# Side-chain replacements in a minibinder against a Pseudomonadaceae phosphatase

A surface made mostly of loops and rich in arginine poses a mixed chemical problem. Its charged groups and exposed backbone are already well served by water, so a binder must repay the cost of burying them while also covering the scattered nonpolar side chains. The site considered here, on a serine/threonine protein phosphatase from Pseudomonadaceae, is such a surface, and the binder is a 64-residue miniprotein. All structures and outcomes below are predictions from a structural model, unverified by experiment.

Target sequence, possibly one domain of the protein: MQLLWRSCQGSERTSNNDAVAIARQGEWLLCHLVDAAARSDQSKIFAGHWASHIIGSLLQHPVNADQQAVLSIFAQEQRVLRQHFLGEIASYCLLRLNMRTRVAQVFHLGDCRVGLHQAEAIEWQTTPHTLDQQVQEGSRHVLTRSLSARRFVAPDIVEFEVPASRALLMATDGYWAESLKEGQTFTQTRDDASCLTLTTGEWAFTCQSDEDNAFVITK

Starting binder sequence: QKYFLPLDLMEGPKEVYEYLKENPEISLKELEAMLDVVKKMEWDDPNDKKETIEILKKFIEERK

A model of the two together, with the target as the first chain:
Amino acid sequence: MQLLWRSCQGSERTSNNDAVAIARQGEWLLCHLVDAAARSDQSKIFAGHWASHIIGSLLQHPVNADQQAVLSIFAQEQRVLRQHFLGEIASYCLLRLNMRTRVAQVFHLGDCRVGLHQAEAIEWQTTPHTLDQQVQEGSRHVLTRSLSARRFVAPDIVEFEVPASRALLMATDGYWAESLKEGQTFTQTRDDASCLTLTTGEWAFTCQSDEDNAFVITK
Amino acid sequence: QKYFLPLDLMEGPKEVYEYLKENPEISLKELEAMLDVVKKMEWDDPNDKKETIEILKKFIEERK
């Protein structure tokens, strides 16, 4: 599996608060994309924390842990956020991909997206938790569900096959909304813009980011 | 720029009530989205969850 991480601080941001954590365990690939709201000078640290700690906890369990075990890990990790991250808000997508069967499972909360890319078309597999996507088209792009330290909300779960001929894309809204939908140049978006692209091939990780926000984790 | 429903920042039903009272421009659809989220949240105190649900239902009914 070839991975390309692209991430750029938004023009209206003082820091890049996007993060990704990546781990391999047997034939499984784990990718956890996080988009932290610009709420404090700790929001970047919060994004890296949530990205890496979920992956770290998953690596302490069998690679084939069921959905309930994964949801319990999210709940447990969320409970400790109150110690240092009270007031922080984020969106996230966790991908669990079996590279042999090519079955993908995505746990998502907020407005990050995961899709299948071929040629110039993207088939999105997740629907953002925003007012305009969940309630009414034309409404403001505002989160209806997110990660916070005060109260746990379980992520939504989707499952799909990733054909070997198609790339898998995980994107924050600065990428999928501003860069792709509005046609903004990737390095000129207002919000932080990030995407992880997964393509069939021999293992490689390429990082193109203006921040130290990619956490490759080994067991 | 990216607004979220402020329930994530509120400690309990009193803050929810005061917020909704002070923001009468919040649409019926936004109130319904807030109610859906409150139902999905894990609350430390189940009485606070119940009271918050009842507050939201009251404001929804007033806007119908």
């Amino acid at each position: 599996m070839q991975l390309l991480w692209r991430s750029c601080q938004g023009s209206e941001r003082t820091s890049n608060n996007d993060a990704v954590a990546i781990a391999r365990q047997g034939e499984w690939l784990l990718c956890h994309l996080v988009d932290a709201a610009a709420r404090s000078d700790q929001s970047k640290i919060f994004a890296g924390h949530w990205a890496s700690h979920i992956i770290g906890s998953l690596l302490q369990h069998p690679v084939n842990a069921d959905q309930q075990a994964v949801l319990s890990i999210f709940a447990q990790e969320q409970r400790v956020l109150r110690q240092h991250f009270l007031g922080e808000i984020a969106s996230y997508c966790l991908l669990r991909l079996n590279m042999r069967t090519r079955v993908a499972q995505v746990f998502h909360l907020g407005d990050c997206r995961v899709g299948l890319h071929q040629a110039e078309a993207i088939e999105w597999q997740t629907t953002p938790h925003t007012l305009d996507q969940q309630v009414q088209e034309g409404s403001r792009h505002v989160l209806t569900r997110s990660l916070s330290a005060r109260r746990f909300v379980a992520p939504d779960i989707v499952e799909f096959e990733v054909p070997a001929s198609r790339a898998l894309l995980m994107a924050t809204d600065g990428y999928w909304a501003e860069s792709l939908k509005e046609g903004q140049t990737f390095t000129q978006t207002r919000d932080d813009a990030s995407c992880l692209t997964l393509t069939t091939g021999e293992w490689a990780f390429t990082c193109q980011s203006d921040e130290d926000n990619a956490f490759v984790i080994t067991k | 720029q990216k607004y979220f429903l402020p329930l994530d920042l509120m400690e309990g039903p009193k803050e929810v009530y005061e917020y909704l009272k002070e923001n009468p421009e919040i649409s019926l659809k936004e109130l319904e989205a807030m109610l859906d989220v409150v139902k999905k949240m894990e609350w430390d105190d189940p009485n606070d969850k119940k009271e918050t649900i009842e507050i939201l239902k009251k404001f929804i009914e007033e806007r119908k």

Each step makes replacements in the binder and is compared with the reference, the best design up to that point.

## 1. Lys2Tyr/Met10Ile

With Lys2Tyr/Met10Ile, computed binding goes down sharply. In the starting binder, both residues lie in a loop: Lys2 grazes target Leu143, and Met10 makes a backbone hydrogen bond to target Arg151. The variant cannot be placed reliably on the target, and neither replacement can be singled out. The starting design remains the reference.

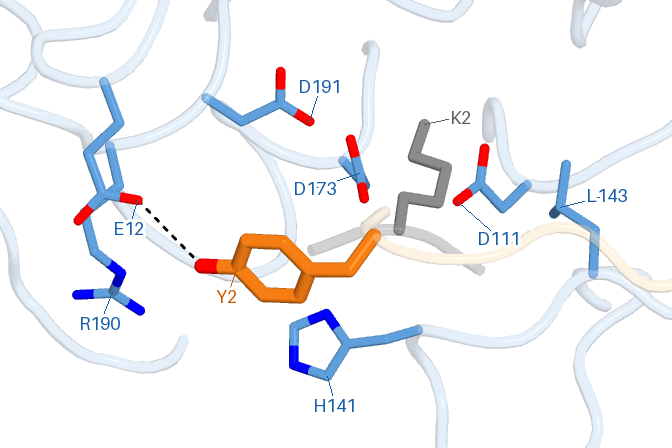
Lys2Tyr, with the old side chain in gray, the new one in orange, and target residues including Asp111, Leu143 and Asp173 in blue. Each close-up shows one of several predicted models, with close polar atoms joined by dashes; the text follows the consensus of the predictions, so the two can differ.

## 2. Asp8Met

Asp8Met makes the modelled interaction stronger and is carried forward. The loop aspartate lies against target Ile89 and Ser148 and hydrogen-bonds to Ser146. Methionine keeps the Ile89 contact, reaches target Thr144 and Arg145, and makes a backbone hydrogen bond to Ser148. A flexible nonpolar side chain probably suits the space beside an isoleucine better than a carboxylate, which is costly to strip of water.

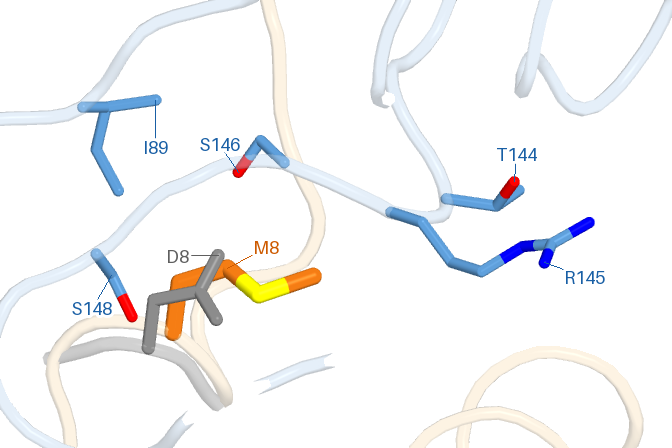
Asp8Met among target Ile89, Thr144, Arg145, Ser146 and Ser148.

## 3. Glu11Asp/Lys40Glu

The Glu11Asp/Lys40Glu variant is far inferior by the score and is set aside. Binder Asp11 retains the backbone hydrogen bond to target Arg151 and adds a salt bridge with Arg150. In the binder's second helix, Lys40 rests against target Arg145, whereas Glu40 only brushes Arg145 and Phe152. These contacts do not explain so large a loss, but an added salt bridge evidently does not guarantee a gain.

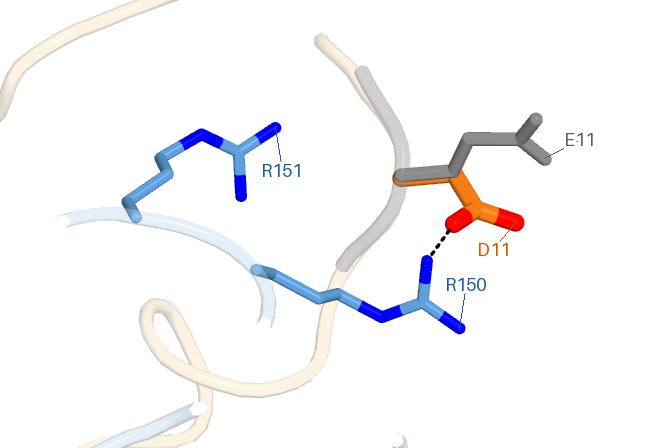
Glu11Asp beside target Arg150 and Arg151.

## 4. Asp44Ser

Asp44Ser is predicted to be very harmful, so the reference keeps its aspartate. This loop residue forms a salt bridge with target Arg82, and the serine variant has no dependable bound arrangement. Serine is shorter and uncharged, which suggests that the charge pair is an important anchor.

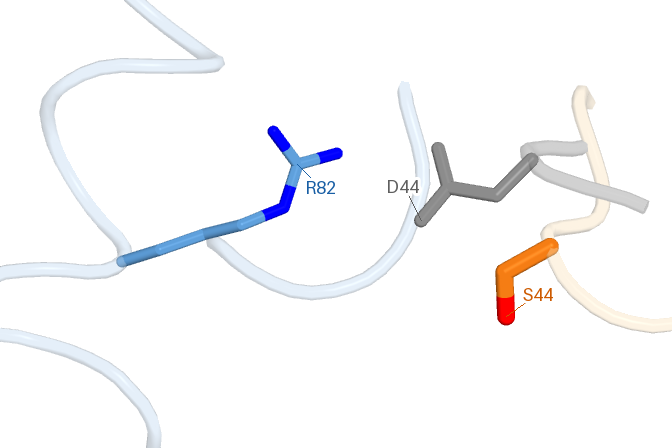
Asp44Ser with target Arg82.

## 5. Gly12Lys/Val37Glu

The modelled interaction gets much weaker with Gly12Lys/Val37Glu, and neither is kept. Binder Gly12, in a loop, lightly touches target Arg151, while Lys12 finds no lasting partner. On the second helix, Glu37 preserves valine's contact with target Arg145, adds a salt bridge to it and reaches Thr144. Binder Met8 also gains contact with target Leu143, and binder Glu11 pairs with target Arg150.

The cost may lie in losing glycine's backbone freedom or in bringing lysine near arginines, but the two replacements are not tested separately.

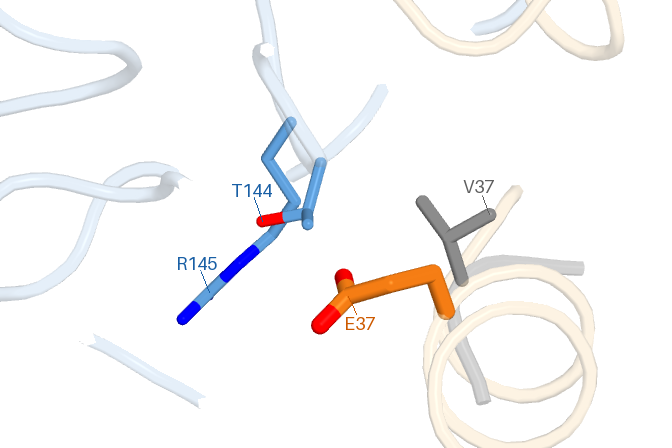
Val37Glu next to target Thr144 and Arg145.

## 6. Met10Tyr/Trp43Glu

Met10Tyr/Trp43Glu sends computed binding far down and is dropped. Both original loop residues engage target Arg151, Met10 through a backbone hydrogen bond and Trp43 by lying against it. No trustworthy complex emerges for the variant. Loss of the broad indole ring, a good partner for arginine, is one plausible cause, although the tyrosine may also contribute.

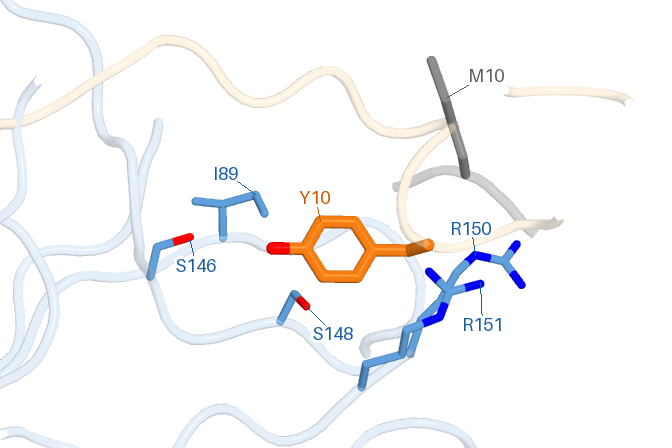
Met10Tyr laid onto the earlier design's pose, with target Ile89, Ser146, Ser148, Arg150 and Arg151.

## 7. Phe4Trp/Glu11Leu

By the score, Phe4Trp/Glu11Leu is greatly inferior, and the reference stands. Binder Phe4, in a loop, sits against target Arg39, Ile89 and Leu143, and binder Glu11 has its backbone bond to target Arg151. Neither new residue holds a steady contact. The binder shifts: its Tyr3 and Leu5 lose their backbone bonds to target Leu143, and its Lys2 forms one instead. Tryptophan may be too large for the phenylalanine site, though its effect cannot be separated from that of Leu11.

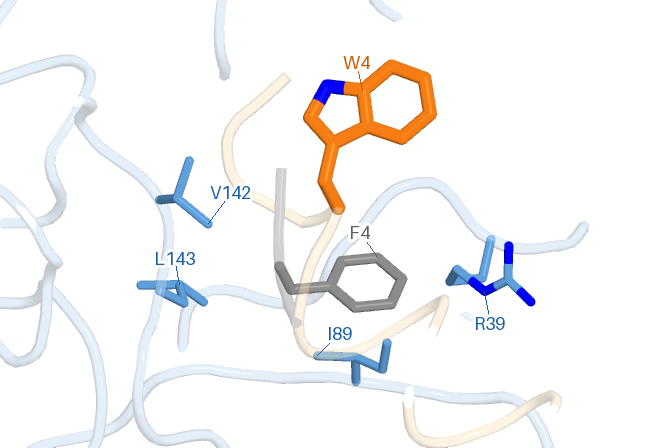
Phe4Trp with target Arg39, Ile89, Val142 and Leu143.

## 8. Ala33Leu/Met41Leu

Ala33Leu/Met41Leu is predicted to be strongly harmful and is not retained. Binder Ala33, on the second helix, skims target Leu131, Val135 and Thr144, while binder Met41, in the following loop, contacts target Arg151 and Val153. The variant's placement is too uncertain to describe new contacts. Crowding at position 33 and a poor fit of the branched leucine at 41 are both possible.

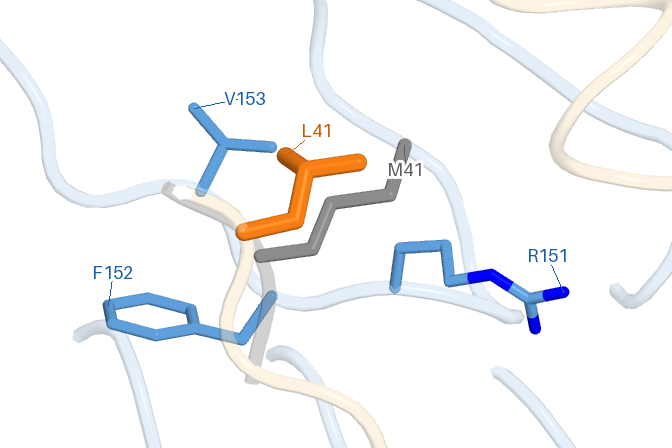
Met41Leu near target Arg151, Phe152 and Val153.

## 9. Lys40Glu

Lys40Glu alone leaves computed binding about the same, and the reference does not change. Lysine lies against target Arg145, and glutamate here forms a salt bridge with it. The attraction may be offset by the cost of taking both charges out of water. This result points to Glu11Asp as the likelier source of the loss in step 3.

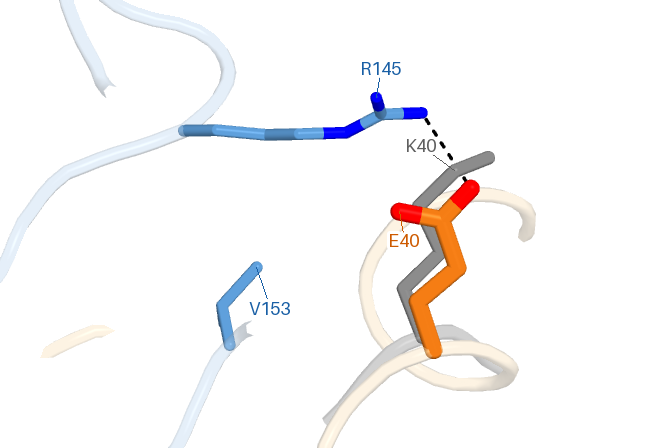
Lys40Glu with target Arg145 and Val153.

## 10. Lys2Trp/Gly12Glu

Lys2Trp/Gly12Glu greatly weakens the modelled interaction and is discarded. In the current reference, unlike the starting design, binder Lys2 forms salt bridges with target Asp35, Asp111 and Asp173, and it also lies against Leu143. Binder Gly12 has only marginal contact with target Arg151. The variant adopts no well-defined position. Tryptophan cannot pair with the acidic cluster, which probably matters, but replacing the glycine could also be costly.

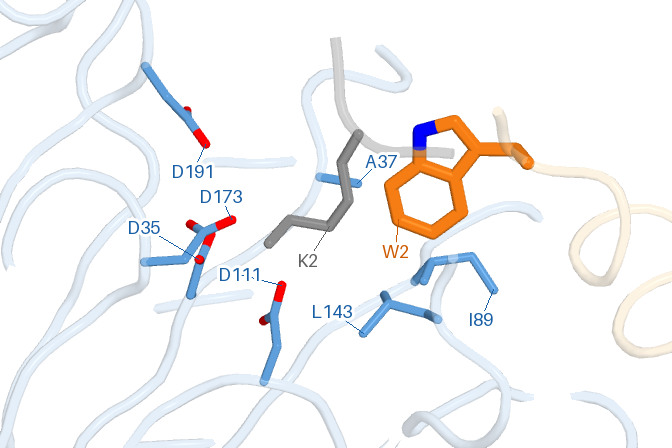
Lys2Trp superimposed on the earlier design's pose, with target residues including Asp35, Asp111, Leu143 and Asp173.

## 11. Gln1Tyr/Phe4Val

Computed binding goes down with Gln1Tyr/Phe4Val, so the reference is retained. Binder position 1 stays peripheral, with glutamine grazing target Arg13 and tyrosine grazing Arg13 and His141. Val4 keeps phenylalanine's contacts with target Ile89 and Leu143 but misses Arg39.

Elsewhere, binder Lys2 loses its salt bridge to target Asp35 and binder Met8 leaves target Ile89, while binder Leu9 and Lys29 gain contact with target Arg39 and Glu137, respectively. Valine may underfill the site, though a contribution from Tyr1 is not excluded.

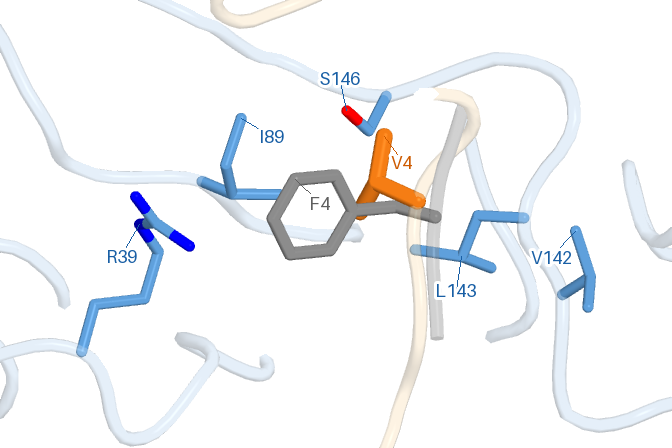
Phe4Val among target Arg39, Ile89, Val142, Leu143 and Ser146.

## 12. Gln1Asn/Trp43Asp

Gln1Asn/Trp43Asp is far inferior by the score and goes no further. Binder Asn1 brushes target Val142 in place of Arg13. Where binder Trp43 lies against target Arg151, aspartate has no persistent contact. The binder also moves, losing its Tyr3 contacts with target Val142 and Leu143 and its Phe4 contact with target Arg39. Together with step 6, this suggests that negative charge cannot substitute for the tryptophan ring, although both steps include another replacement.

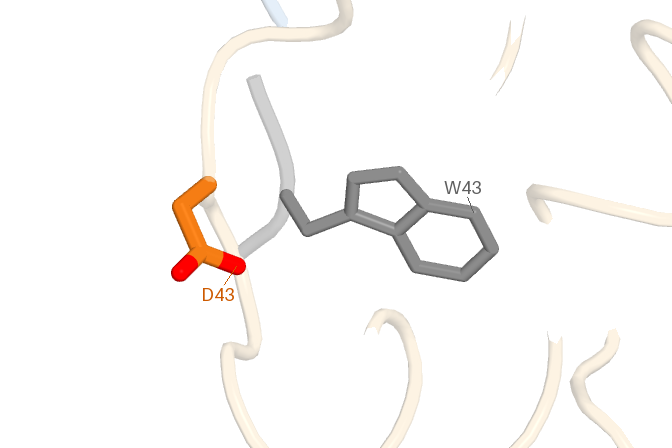
Trp43Asp, with the old binder laid onto the new pose and no target residue near enough to draw.

## 13. Glu11Asp

On its own, Glu11Asp makes the modelled interaction much weaker, and glutamate stays. Glu11 makes a backbone hydrogen bond to target Arg151, whereas the aspartate variant yields no credible bound structure. This replacement is therefore enough to account for step 3. Since the charge is unchanged, side-chain length or aspartate's different backbone preferences may be responsible.

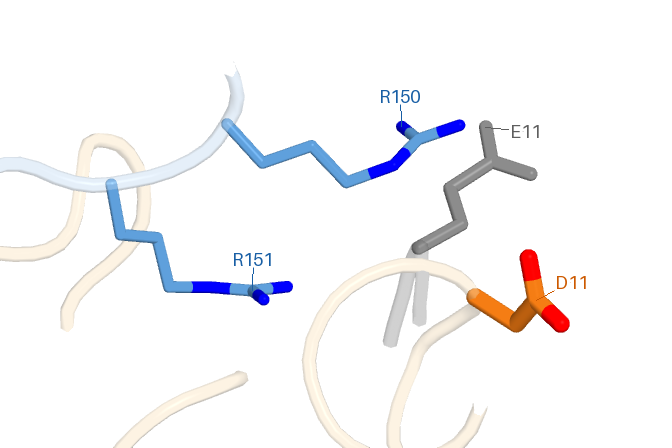
Glu11Asp overlaid on the earlier design's pose, beside target Arg150 and Arg151.

## 14. Lys40Arg/Trp43Ser

Lys40Arg/Trp43Ser is predicted to do substantial harm and is not adopted. Binder Lys40 and Trp43 rest on target Arg145 and Arg151, respectively, and the variant's contacts cannot be assigned with confidence. Arginine preserves the charge at position 40, while serine removes the ring at 43. Loss of the ring is the likelier cause, since every variant lacking it fares poorly.

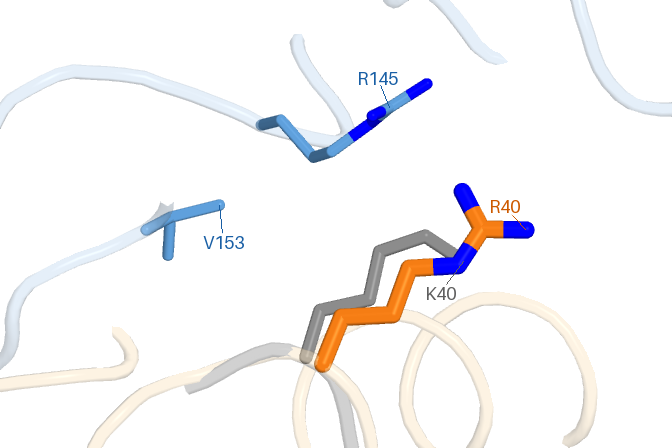
Lys40Arg placed on the earlier design's pose, with target Arg145 and Val153.

## 15. Leu5Ser

With Leu5Ser, computed binding goes down, and leucine is kept. Both residues hydrogen-bond from this loop to target Leu143, backbone to backbone, but only leucine lies against target Thr144. Binder Tyr3 and Phe4 also lose contact with target Val142 and Arg39, respectively, although binder Leu9 now reaches that arginine. The leucine side chain probably helps seat the whole N-terminal segment.

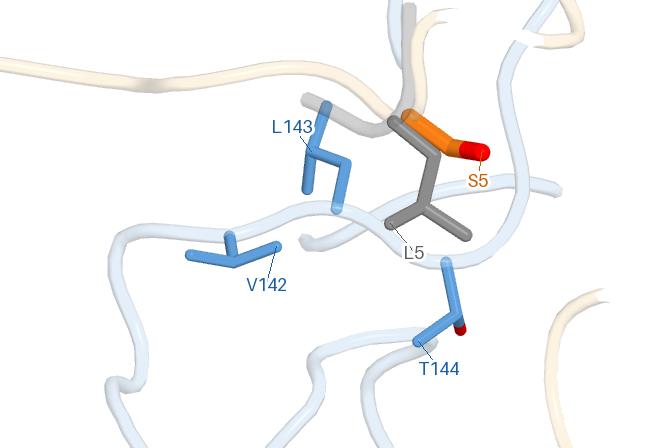
Leu5Ser alongside target Val142, Leu143 and Thr144.

## 16. Leu7Ile/Lys40Glu

Leu7Ile/Lys40Glu is far superior by the score and becomes the reference. In the binder's loop, Ile7 makes the same backbone hydrogen bond to target Arg151 as leucine. Glu40 trades lysine's contact with target Arg145 for a light touch on Arg145 and Phe152.

Because Lys40Glu alone changes little, the gain appears to depend on Ile7, either by itself or in combination with Glu40. The contacts at these positions do not explain it. One possibility is that the β-branched isoleucine favors an extended backbone suited to the bound loop.

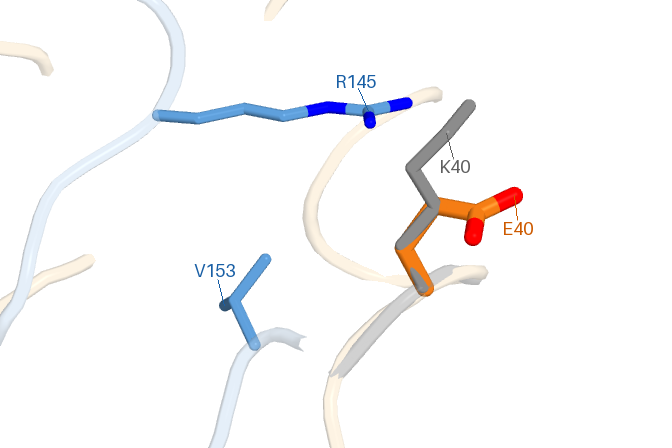
Lys40Glu beside target Arg145 and Val153.

## The best design and what the predictions favor

The best design in the series carries Leu7Ile/Asp8Met/Lys40Glu. Its computed binding is far above that of the start, and its interface is predicted with confidence.

Final binder sequence: QKYFLPIMLMEGPKEVYEYLKENPEISLKELEAMLDVVKEMEWDDPNDKKETIEILKKFIEERK

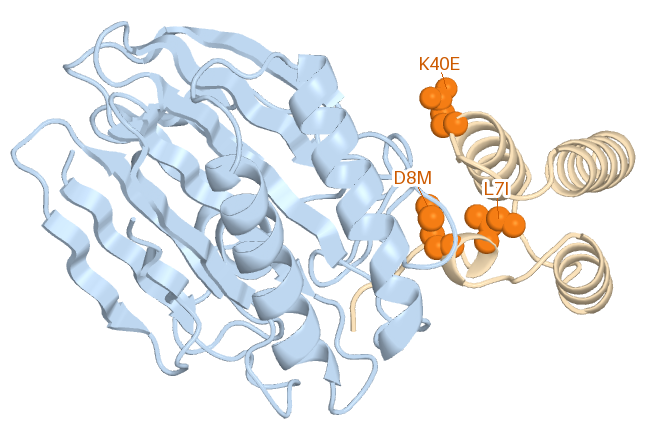
The whole final complex, with the target in pale blue, the binder in pale orange and the side chains of Leu7Ile/Asp8Met/Lys40Glu as orange spheres.

The predictions favor an N-terminal segment held by backbone hydrogen bonds: binder Tyr3 and Leu5 to target Leu143, Met8 to target Ser148, Leu9 to target Arg150, and Ile7, Met10 and Glu11 to target Arg151. Nonpolar side chains complete the fit, with binder Phe4, Met8 and Leu9 around target Ile89, and binder Leu5 on target Thr144. Side-chain shape appears to matter even where the bond is a backbone one, with glutamate preferred to aspartate at 11 and, alongside Glu40, isoleucine to leucine at 7.

In the binder's later loop, the favored arrangement places Met41 and the aromatic Trp43 against target Arg151, while binder Glu42 pairs with the backbone of target Phe152 and the charge of target Arg79. The other main charged anchors are binder Asp44 at target Arg82 and binder Lys2 in the target's aspartate cluster.

The predictions disfavor serine at binder positions 5 and 44 and aspartate at 8 and 11. On the less direct evidence of paired replacements, they also discourage changing binder Lys2, Phe4, Met10, Gly12 or Trp43. Despite the target's many arginines, the variants that add a salt bridge from binder position 11, 37 or 40 show no predicted gain, so fit and backbone pairing appear to count for more than extra negative charge.